Biochemist: The target is the probable RNA 2'-phosphotransferase of Fusobacterium nucleatum subsp. nucleatum.

Target sequence: MDNDVKLGRFISLILRHKPETINLKLDKNGWANTKELIEKISKSGREIDFEILERIVNENNKKRYSFNEDKTKIRAVQGHSIEVNLELKEVVPPAILYHGTAFKTLESIKKEGIKKMSRQHVHLSADIETAKNVATRHSGKYIILEIDTEAMLKENYKFYLSENKVWLTDFVPSKFIKF

Starting nanobody: QVQLVESGGGLVQPGGSLRLSCAASGFTFSNYAMNWVRQPPGKGLEWVSGISANGRLTTYADSVEGRFTIIRDNDKKMVYLQMTSLKTEDTAVYYCAKDKYESTVGVFGGTDYDSEGQGTQVTVSS

The two are predicted to dock like this:
Amino acid sequence: MDNDVKLGRFISLILRHKPETINLKLDKNGWANTKELIEKISKSGREIDFEILERIVNENNKKRYSFNEDKTKIRAVQGHSIEVNLELKEVVPPAILYHGTAFKTLESIKKEGIKKMSRQHVHLSADIETAKNVATRHSGKYIILEIDTEAMLKENYKFYLSENKVWLTDFVPSKFIKF
Amino acid sequence: QVQLVESGGGLVQPGGSLRLSCAASGFTFSNYAMNWVRQPPGKGLEWVSGISANGRLTTYADSVEGRFTIIRDNDKKMVYLQMTSLKTEDTAVYYCAKDKYESTVGVFGGTDYDSEGQGTQVTVSS
């Protein structure tokens, strides 16, 4: 319905997952040229200009995108399935973080921990409500797991905080999860 | 044998408050997350709220967030639902539910619950 919402979903597909859909190249840090992005989205038959793009970036309530300082480059701030270096700084997390997911994943998490799968990072939530919102994207029973991040830090696991305040790590071993 | 006995329901005006209680027996209560589910008139069960086995995680359906509070007392084998700011759409039979899986993990949501009790009727009407 909202053209900005539809356009934002397409931009997310491009910048996080499939830049080749519009033959767009990202650098190693996930940046695309802003003018090239606009041009190639326009050629795909979608109405866009810099003002529309800037509106999408600035008014997105989840802050999924970031311009560089002079706005010549744009990238997604997290959620990539393609390999990018977002230059994230290591941050000390709260002593406990949460993971919300479908109940059906519980047995595999007990065996293997929480893996990043097709994403660049494991995503963790700072609070229960956020974890619930993530978990309830699927119908049915869900779980919310407590992650002992304090213990993970003692074993030199690293944590990062994305520009849009999502907690990130590479892997959560099962021994740090309260079952 | 597992027994869950709900009580505390009644007739209340919109904006009112009630506290539901659930007495549990016949299983190791402290090893299970507990949930409240409800059945509105002529409808299926809907999930209301859940609390983890150790009580540290609580979650709520969006429709009751901020108005209902789930509490457990593992020593007394009790779970409670404190309801405030009641609305006519809260009218339902309320059941406490034990998941069929033993787990200290917070298992919530869905509609696949073992409802062993008779429930307690909550009616919110002018």

All structures and binding outcomes here are computed, and none has been tested experimentally.

Numbering each chain sequentially, would the binder's T58I/S103T variant bind less well than the starting design?

Structural biologist: No, it is predicted to bind better. Binder Ile58 only grazes target Ile128, as the threonine does, while Thr103 brushes target Phe179 where the serine has no lasting contact. Such marginal contacts don't explain the gain, and neither substitution can be credited alone. This variant becomes the baseline.

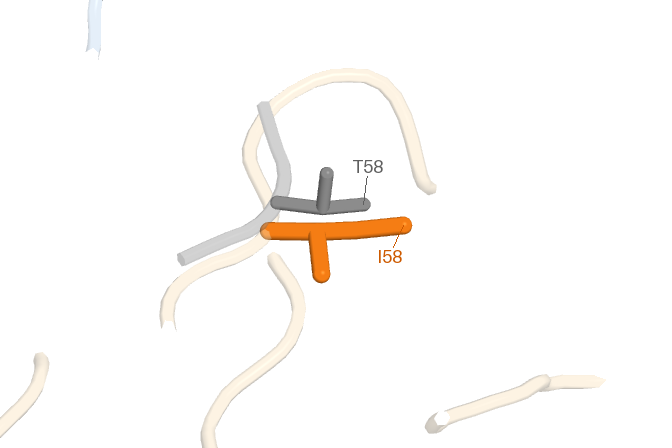
T58I is shown with the old side chain in gray and the new in orange; target residues, blue in these close-ups, are too distant to appear here. Only one of the repeated predictions is pictured each time, with dashes for its possible hydrogen bonds; the text follows the consensus of the predictions, so the two can differ.

Biochemist: What happens to binding when the binder carries R56F?

Structural biologist: Predicted binding improves, so Phe56 joins the baseline. Binder Arg56 forms a salt bridge with target Glu146 but lies near the target's positive Lys178. Phenylalanine gives up both attraction and repulsion and finds no stable partner.

The benefit may come from rearrangement elsewhere. Binder Tyr101 and Thr104 gain hydrogen bonds to target Glu107 and Glu146, respectively, and binder Val105 meets target Tyr98. In exchange, binder Thr59 loses its hydrogen bond to target Tyr142, and target Lys132 loses both a hydrogen bond to the backbone of binder Tyr60 and a salt bridge to binder Asp62.

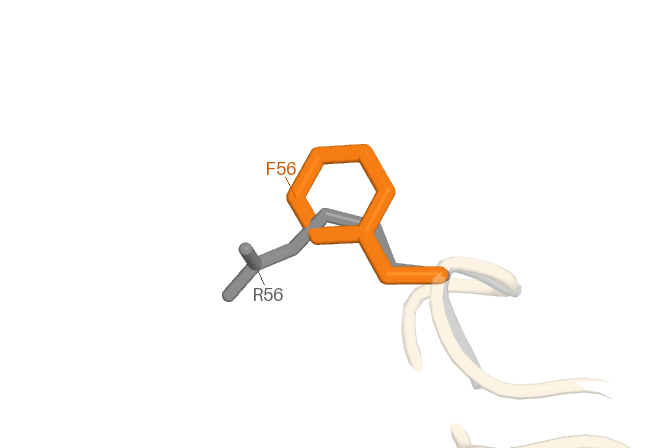
R56F is shown with the old binder laid onto the new pose and no target residue near enough to draw.

Biochemist: Does T59Y represent an improvement?

Structural biologist: No, it is a large predicted regression. Binder Thr59 rests against Lys132 on a target helix, and with tyrosine the binder cannot be placed reliably. The ring is probably too bulky for that space, so threonine stays.

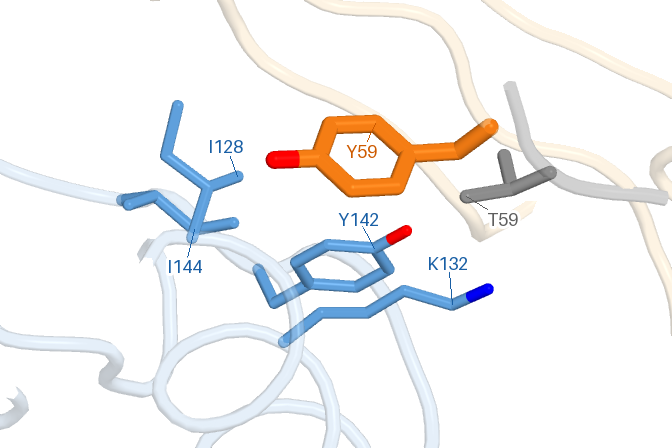
T59Y is shown with target Ile128, Lys132, Tyr142 and Ile144.

Biochemist: Would L57I/T104S bind less well than the baseline?

Structural biologist: Yes, less well in the model, and neither is kept. Binder Leu57 lies against target Ile128 and Lys132, whereas isoleucine meets Ile128 and Ile144. At binder position 104, serine trades the hydrogen bond to target Glu146 for one to the backbone of target Phe179. The polar links from binder Thr59, Tyr60 and Asp62 return, but Tyr101 loses target Glu107 and Val105 loses target Tyr98 and Ile128. That may be a poor exchange, though the pair doesn't tell us which substitution is responsible.

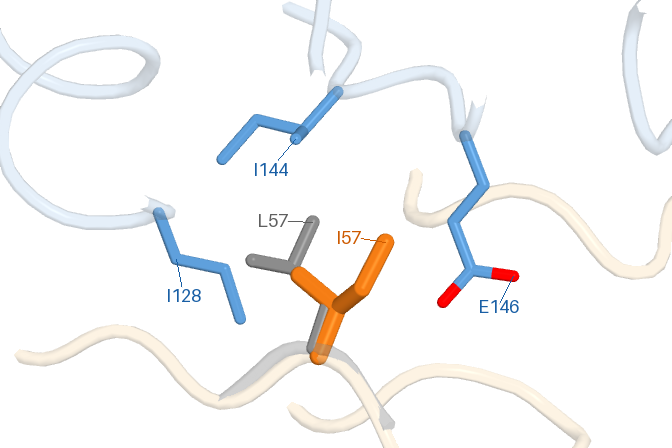
L57I is shown with target Ile128, Ile144 and Glu146, with the old binder laid onto the new pose.

Biochemist: What happens with G110Y?

Structural biologist: Predicted binding deteriorates sharply, and the baseline stands. Binder Gly110 skims Gly140 and Lys141 in a target loop, and the tyrosine variant has no dependable pose. A ring here may be hard to accommodate with the rest of the binder as it currently is.

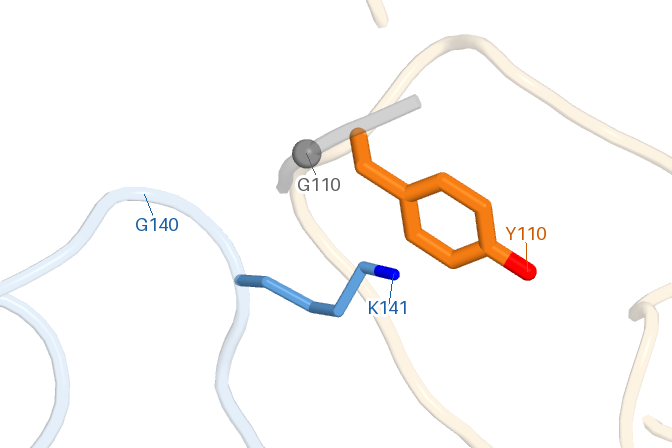
G110Y is shown beside target Gly140 and Lys141.

Biochemist: Is L57I alone an improvement?

Structural biologist: No, it is a predicted regression, so it is set aside. Moving the side-chain branch closer to the backbone swaps contact with target Ile128 and Lys132 for Ile144. Binder Thr59 and Tyr60 regain their hydrogen bonds, but Thr104 loses target Glu146, and Val105 again leaves target Tyr98 and Ile128. In this background, isoleucine seems sufficient to disturb distant contacts.

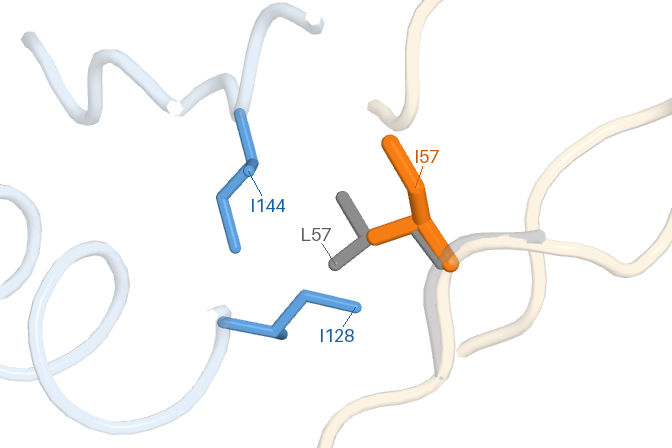
L57I is shown with target Ile128 and Ile144, with the old binder superimposed on the new pose.

Biochemist: Would G109K bind less well than the baseline?

Structural biologist: Yes, it is expected to bind far less well, and glycine stays. Binder Gly109 lightly touches target Gly140, Lys141 and Tyr142, and lysine leaves no convincing complex. Crowding is a plausible cause, perhaps compounded by placing a positive charge near target Lys141.

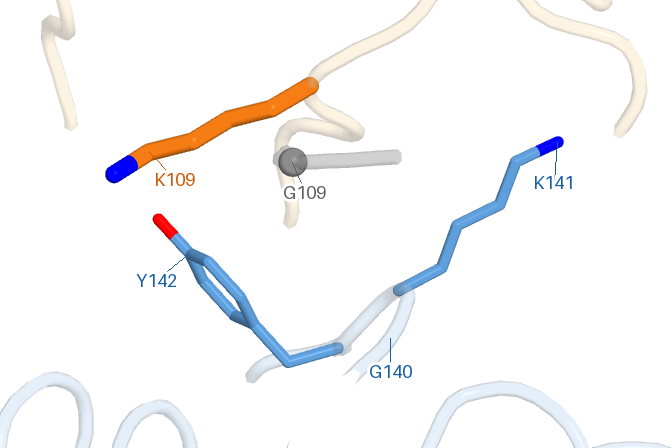
G109K is shown with target Gly140, Lys141 and Tyr142.

Biochemist: How does binding respond to Y101Q?

Structural biologist: It weakens in the prediction, so tyrosine is retained. Binder Tyr101 sits against Phe103 and Leu106 on a target helix and hydrogen-bonds to target Glu107, while glutamine scarcely reaches Phe103. The binder shifts, recovering the polar links at its positions 59, 60 and 62 but losing contacts at Thr104 and Val105. A flexible amide is probably a poor replacement for a ring on this hydrophobic patch.

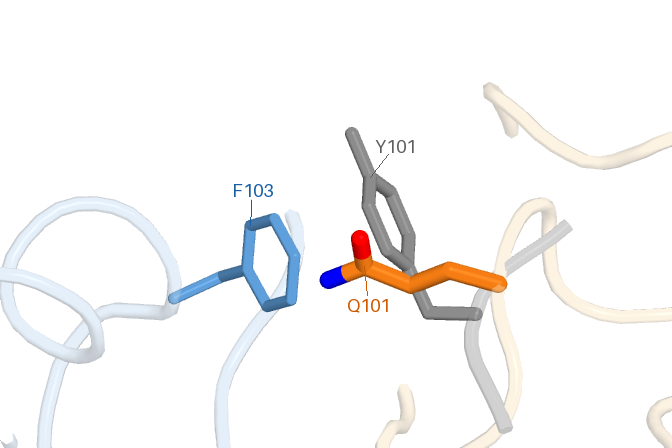
Y101Q is shown with target Phe103, with the old binder laid onto the new pose.

Biochemist: Does V107F/T111D improve on the baseline?

Structural biologist: No, predicted binding is far worse, and both are dropped. Binder Val107 nestles among target Phe103, Lys141 and Ile143, while binder Thr111 has no consistent contact. The variant has no trustworthy pose. Phenylalanine may overfill the valine's space, but an effect of the added negative charge cannot be excluded.

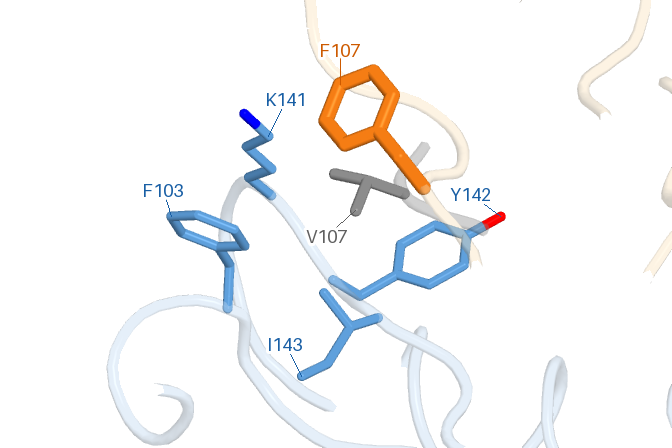
V107F is shown with target Phe103, Lys141, Tyr142 and Ile143.

Biochemist: Would G106I weaken binding?

Structural biologist: Yes, greatly, according to the model, so the baseline is unchanged. Binder Gly106 makes a backbone-to-backbone hydrogen bond with Ile144 in a target strand, and with isoleucine no reliable arrangement emerges. Such pairing requires a close approach and suitable backbone angles, either of which a branched side chain could prevent.

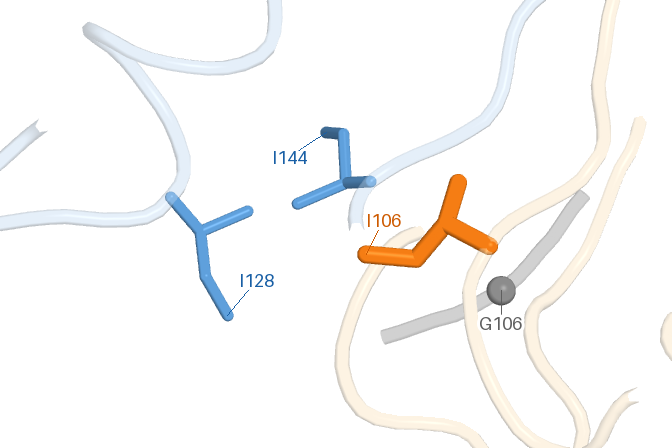
G106I is shown with target Ile128 and Ile144.

Biochemist: What happens when the binder carries L57I/G110Y?

Structural biologist: Predicted binding improves, although each substitution alone harms this same baseline. Binder residue 57 moves from target Ile128 and Lys132 to Tyr98 and Ile144, and binder Tyr110 lies against target Lys141, which glycine only skims. The pose shifts, restoring the polar links from binder Thr59, Tyr60 and Asp62. Binder Asp99 loses its salt bridge to target Lys141, while Thr59 and Tyr101 lose their packing against target Lys132 and Leu106, respectively.

One reading is that Ile57 favors a pose with room for Tyr110, whose ring then supports that pose by covering the lysine's hydrocarbon stem. Both enter the baseline.

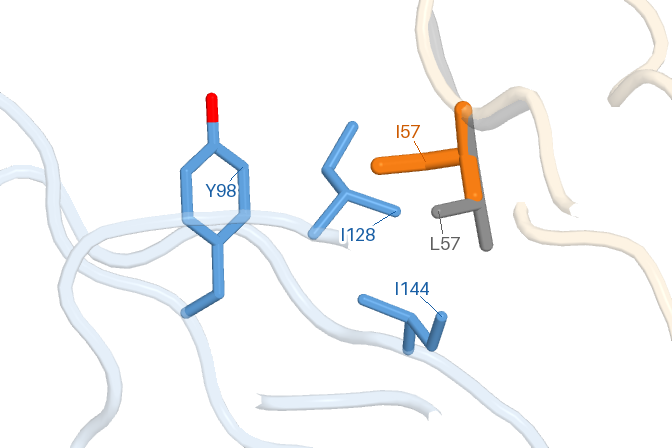
L57I is shown with target Tyr98, Ile128 and Ile144, with the old binder superimposed on the new pose.

Biochemist: Is F56R, the return to arginine, an improvement?

Structural biologist: Yes, a slight predicted improvement, and it is carried forward. Binder Phe56 now leans on target Lys178. Arginine instead rests against target Glu146 and forms a salt bridge with it, and binder Ile57 also reaches that glutamate. These gains seem to narrowly outweigh the repulsion from Lys178. Since phenylalanine wins in the earlier background, the preference probably depends on the pose.

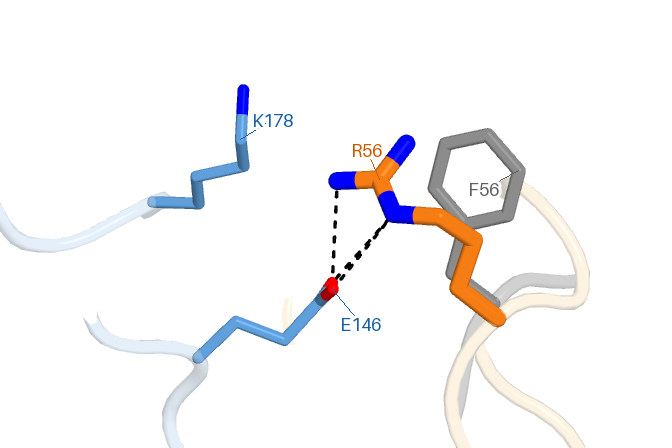
F56R is shown with target Glu146 and Lys178.

Biochemist: Would R56K/V105I bind less well than this baseline?

Structural biologist: No, about as well in the prediction, and the baseline stays. Binder Lys56 lacks arginine's contacts with target Glu146 yet remains near target Lys178, and binder Ile57 also leaves the glutamate. At binder position 105, isoleucine keeps target Phe179 and exchanges Leu145 for Leu106 and Ile143. Binder Glu65 gains a salt bridge to target Lys132. Gains and losses may cancel, so neither substitution is necessarily neutral alone.

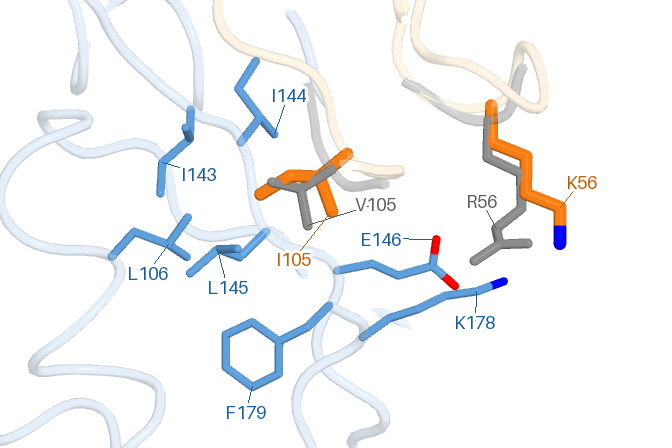
R56K/V105I is shown with target Leu106, Ile143, Ile144, Leu145, Glu146, Lys178 and Phe179.

Biochemist: What does F108L/G109I do to binding?

Structural biologist: Predicted binding falls steeply, and neither is adopted. Binder Phe108 both pairs its backbone with target Tyr142 and packs against it, while binder Gly109 grazes target Gly140 and Tyr142. The variant cannot be positioned with confidence. Losing the ring, crowding the glycine site, or both could disrupt the pairing.

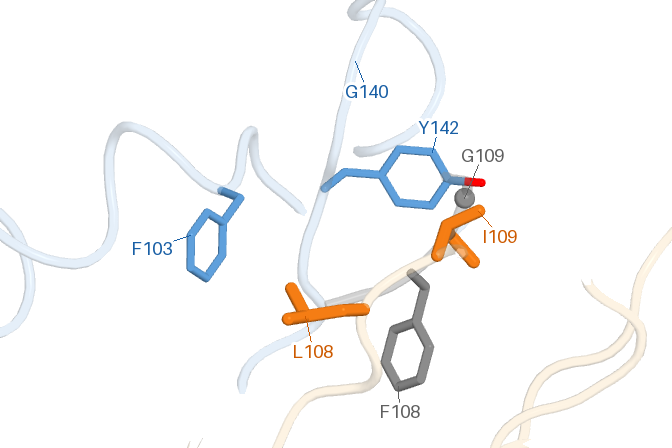
F108L/G109I is shown with target Phe103, Gly140 and Tyr142.

Biochemist: Does T59I represent an improvement?

Structural biologist: No, modelled binding is neither better nor worse, so threonine remains. Binder Thr59 touches target Tyr142 and hydrogen-bonds to it. Isoleucine loses that bond but packs against both target Tyr142 and Lys132. Binder Tyr101 also loses a hydrogen bond to target Lys141, and binder Asp62 approaches the likewise negative target Glu129. The added packing may compensate, suggesting that a compact, branched shape matters more here than the hydroxyl.

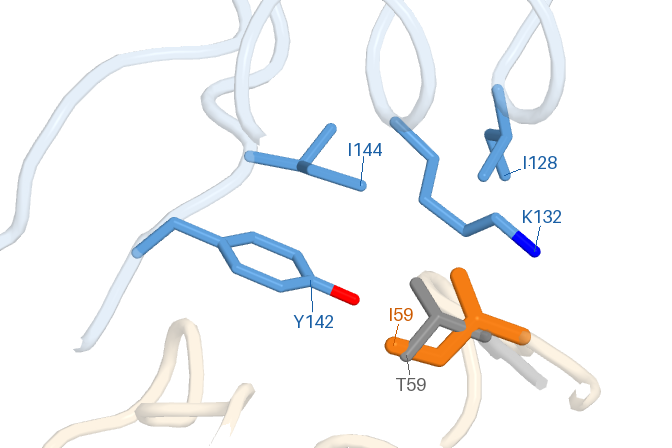
T59I is shown with target Ile128, Lys132, Tyr142 and Ile144.

Biochemist: Would Y110W bind less well than the baseline?

Structural biologist: Yes, it is predicted to, and tyrosine stays. Either ring lies against target Lys141. With tryptophan, binder Glu65 gains a salt bridge to target Lys132, binder Thr103 meets target Leu106, and binder Arg56 moves clear of target Lys178. However, binder Arg56 and Ile57 both lose their packing against target Glu146. The larger ring may compromise the fit elsewhere.

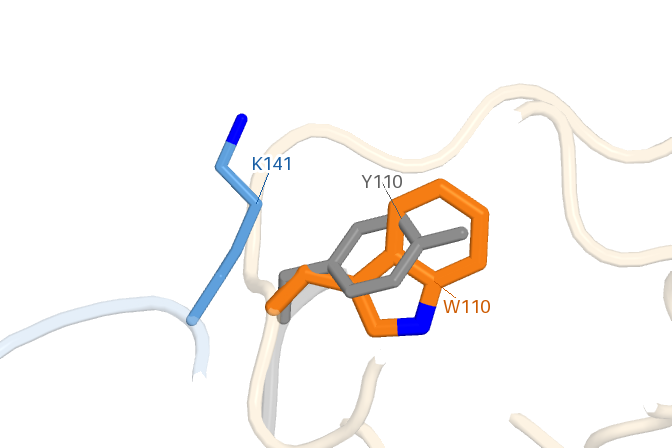
Y110W is shown beside target Lys141.

Biochemist: What happens with G109F?

Structural biologist: Computed binding deteriorates badly, and the baseline holds. Binder Gly109 just brushes target Gly140 and Tyr142, and phenylalanine yields no credible pose. Since a neutral ring fails as lysine does, the likely requirement is glycine's small size or backbone freedom.

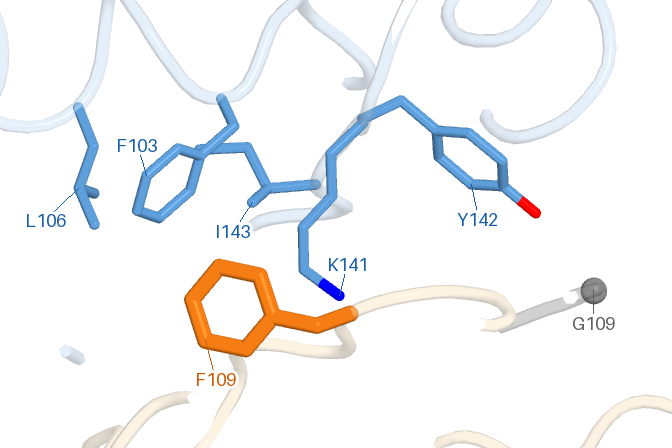
G109F is shown with target Phe103, Leu106, Lys141, Tyr142 and Ile143, with the old binder laid onto the new pose.

Biochemist: Which variant ranks highest overall?

Structural biologist: The one carrying L57I/T58I/S103T/G110Y relative to the start, with arginine back at position 56. It is predicted to bind far better than the starting nanobody, and its interface is modelled with confidence.

Final sequence: QVQLVESGGGLVQPGGSLRLSCAASGFTFSNYAMNWVRQPPGKGLEWVSGISANGRIITYADSVEGRFTIIRDNDKKMVYLQMTSLKTEDTAVYYCAKDKYETTVGVFGYTDYDSEGQGTQVTVSS

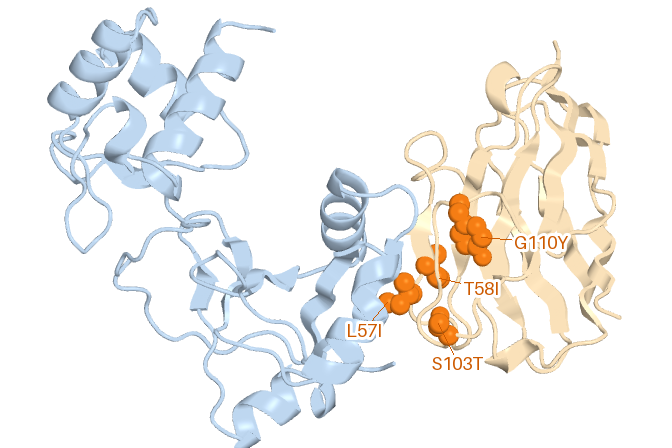
The whole final complex is shown with the target in pale blue, the binder in pale orange and the side chains that differ from the start as orange spheres.

Biochemist: What does this target want from a binder?

Structural biologist: The predictions favor a binder loop fitted closely along the target strand around Tyr142, with binder Phe108 supplying backbone pairing and packing, and glycines at 106 and 109. They favor an aromatic residue at binder 101 against target Phe103. Compact hydrophobic residues fill out this region, with binder Val107 against target Phe103 and Lys141, and Val105, or possibly isoleucine, against target Phe179.

Binder Ile57, near target Tyr98 and Ile144, and binder Tyr110, on target Lys141, are favored as a pair. In that setting, arginine is slightly preferred at binder 56, facing target Glu146, and threonine or isoleucine suits binder 59 beside target Tyr142. The binder's Tyr60 backbone and Asp62 hold target Lys132, though those links also appear in poorer variants.

The predictions argue against replacing the glycines at binder 106 or 109 with bulky residues, and against tyrosine at 59, glutamine at 101, tryptophan at 110, the V107F/T111D combination, or either L57I or G110Y without the other.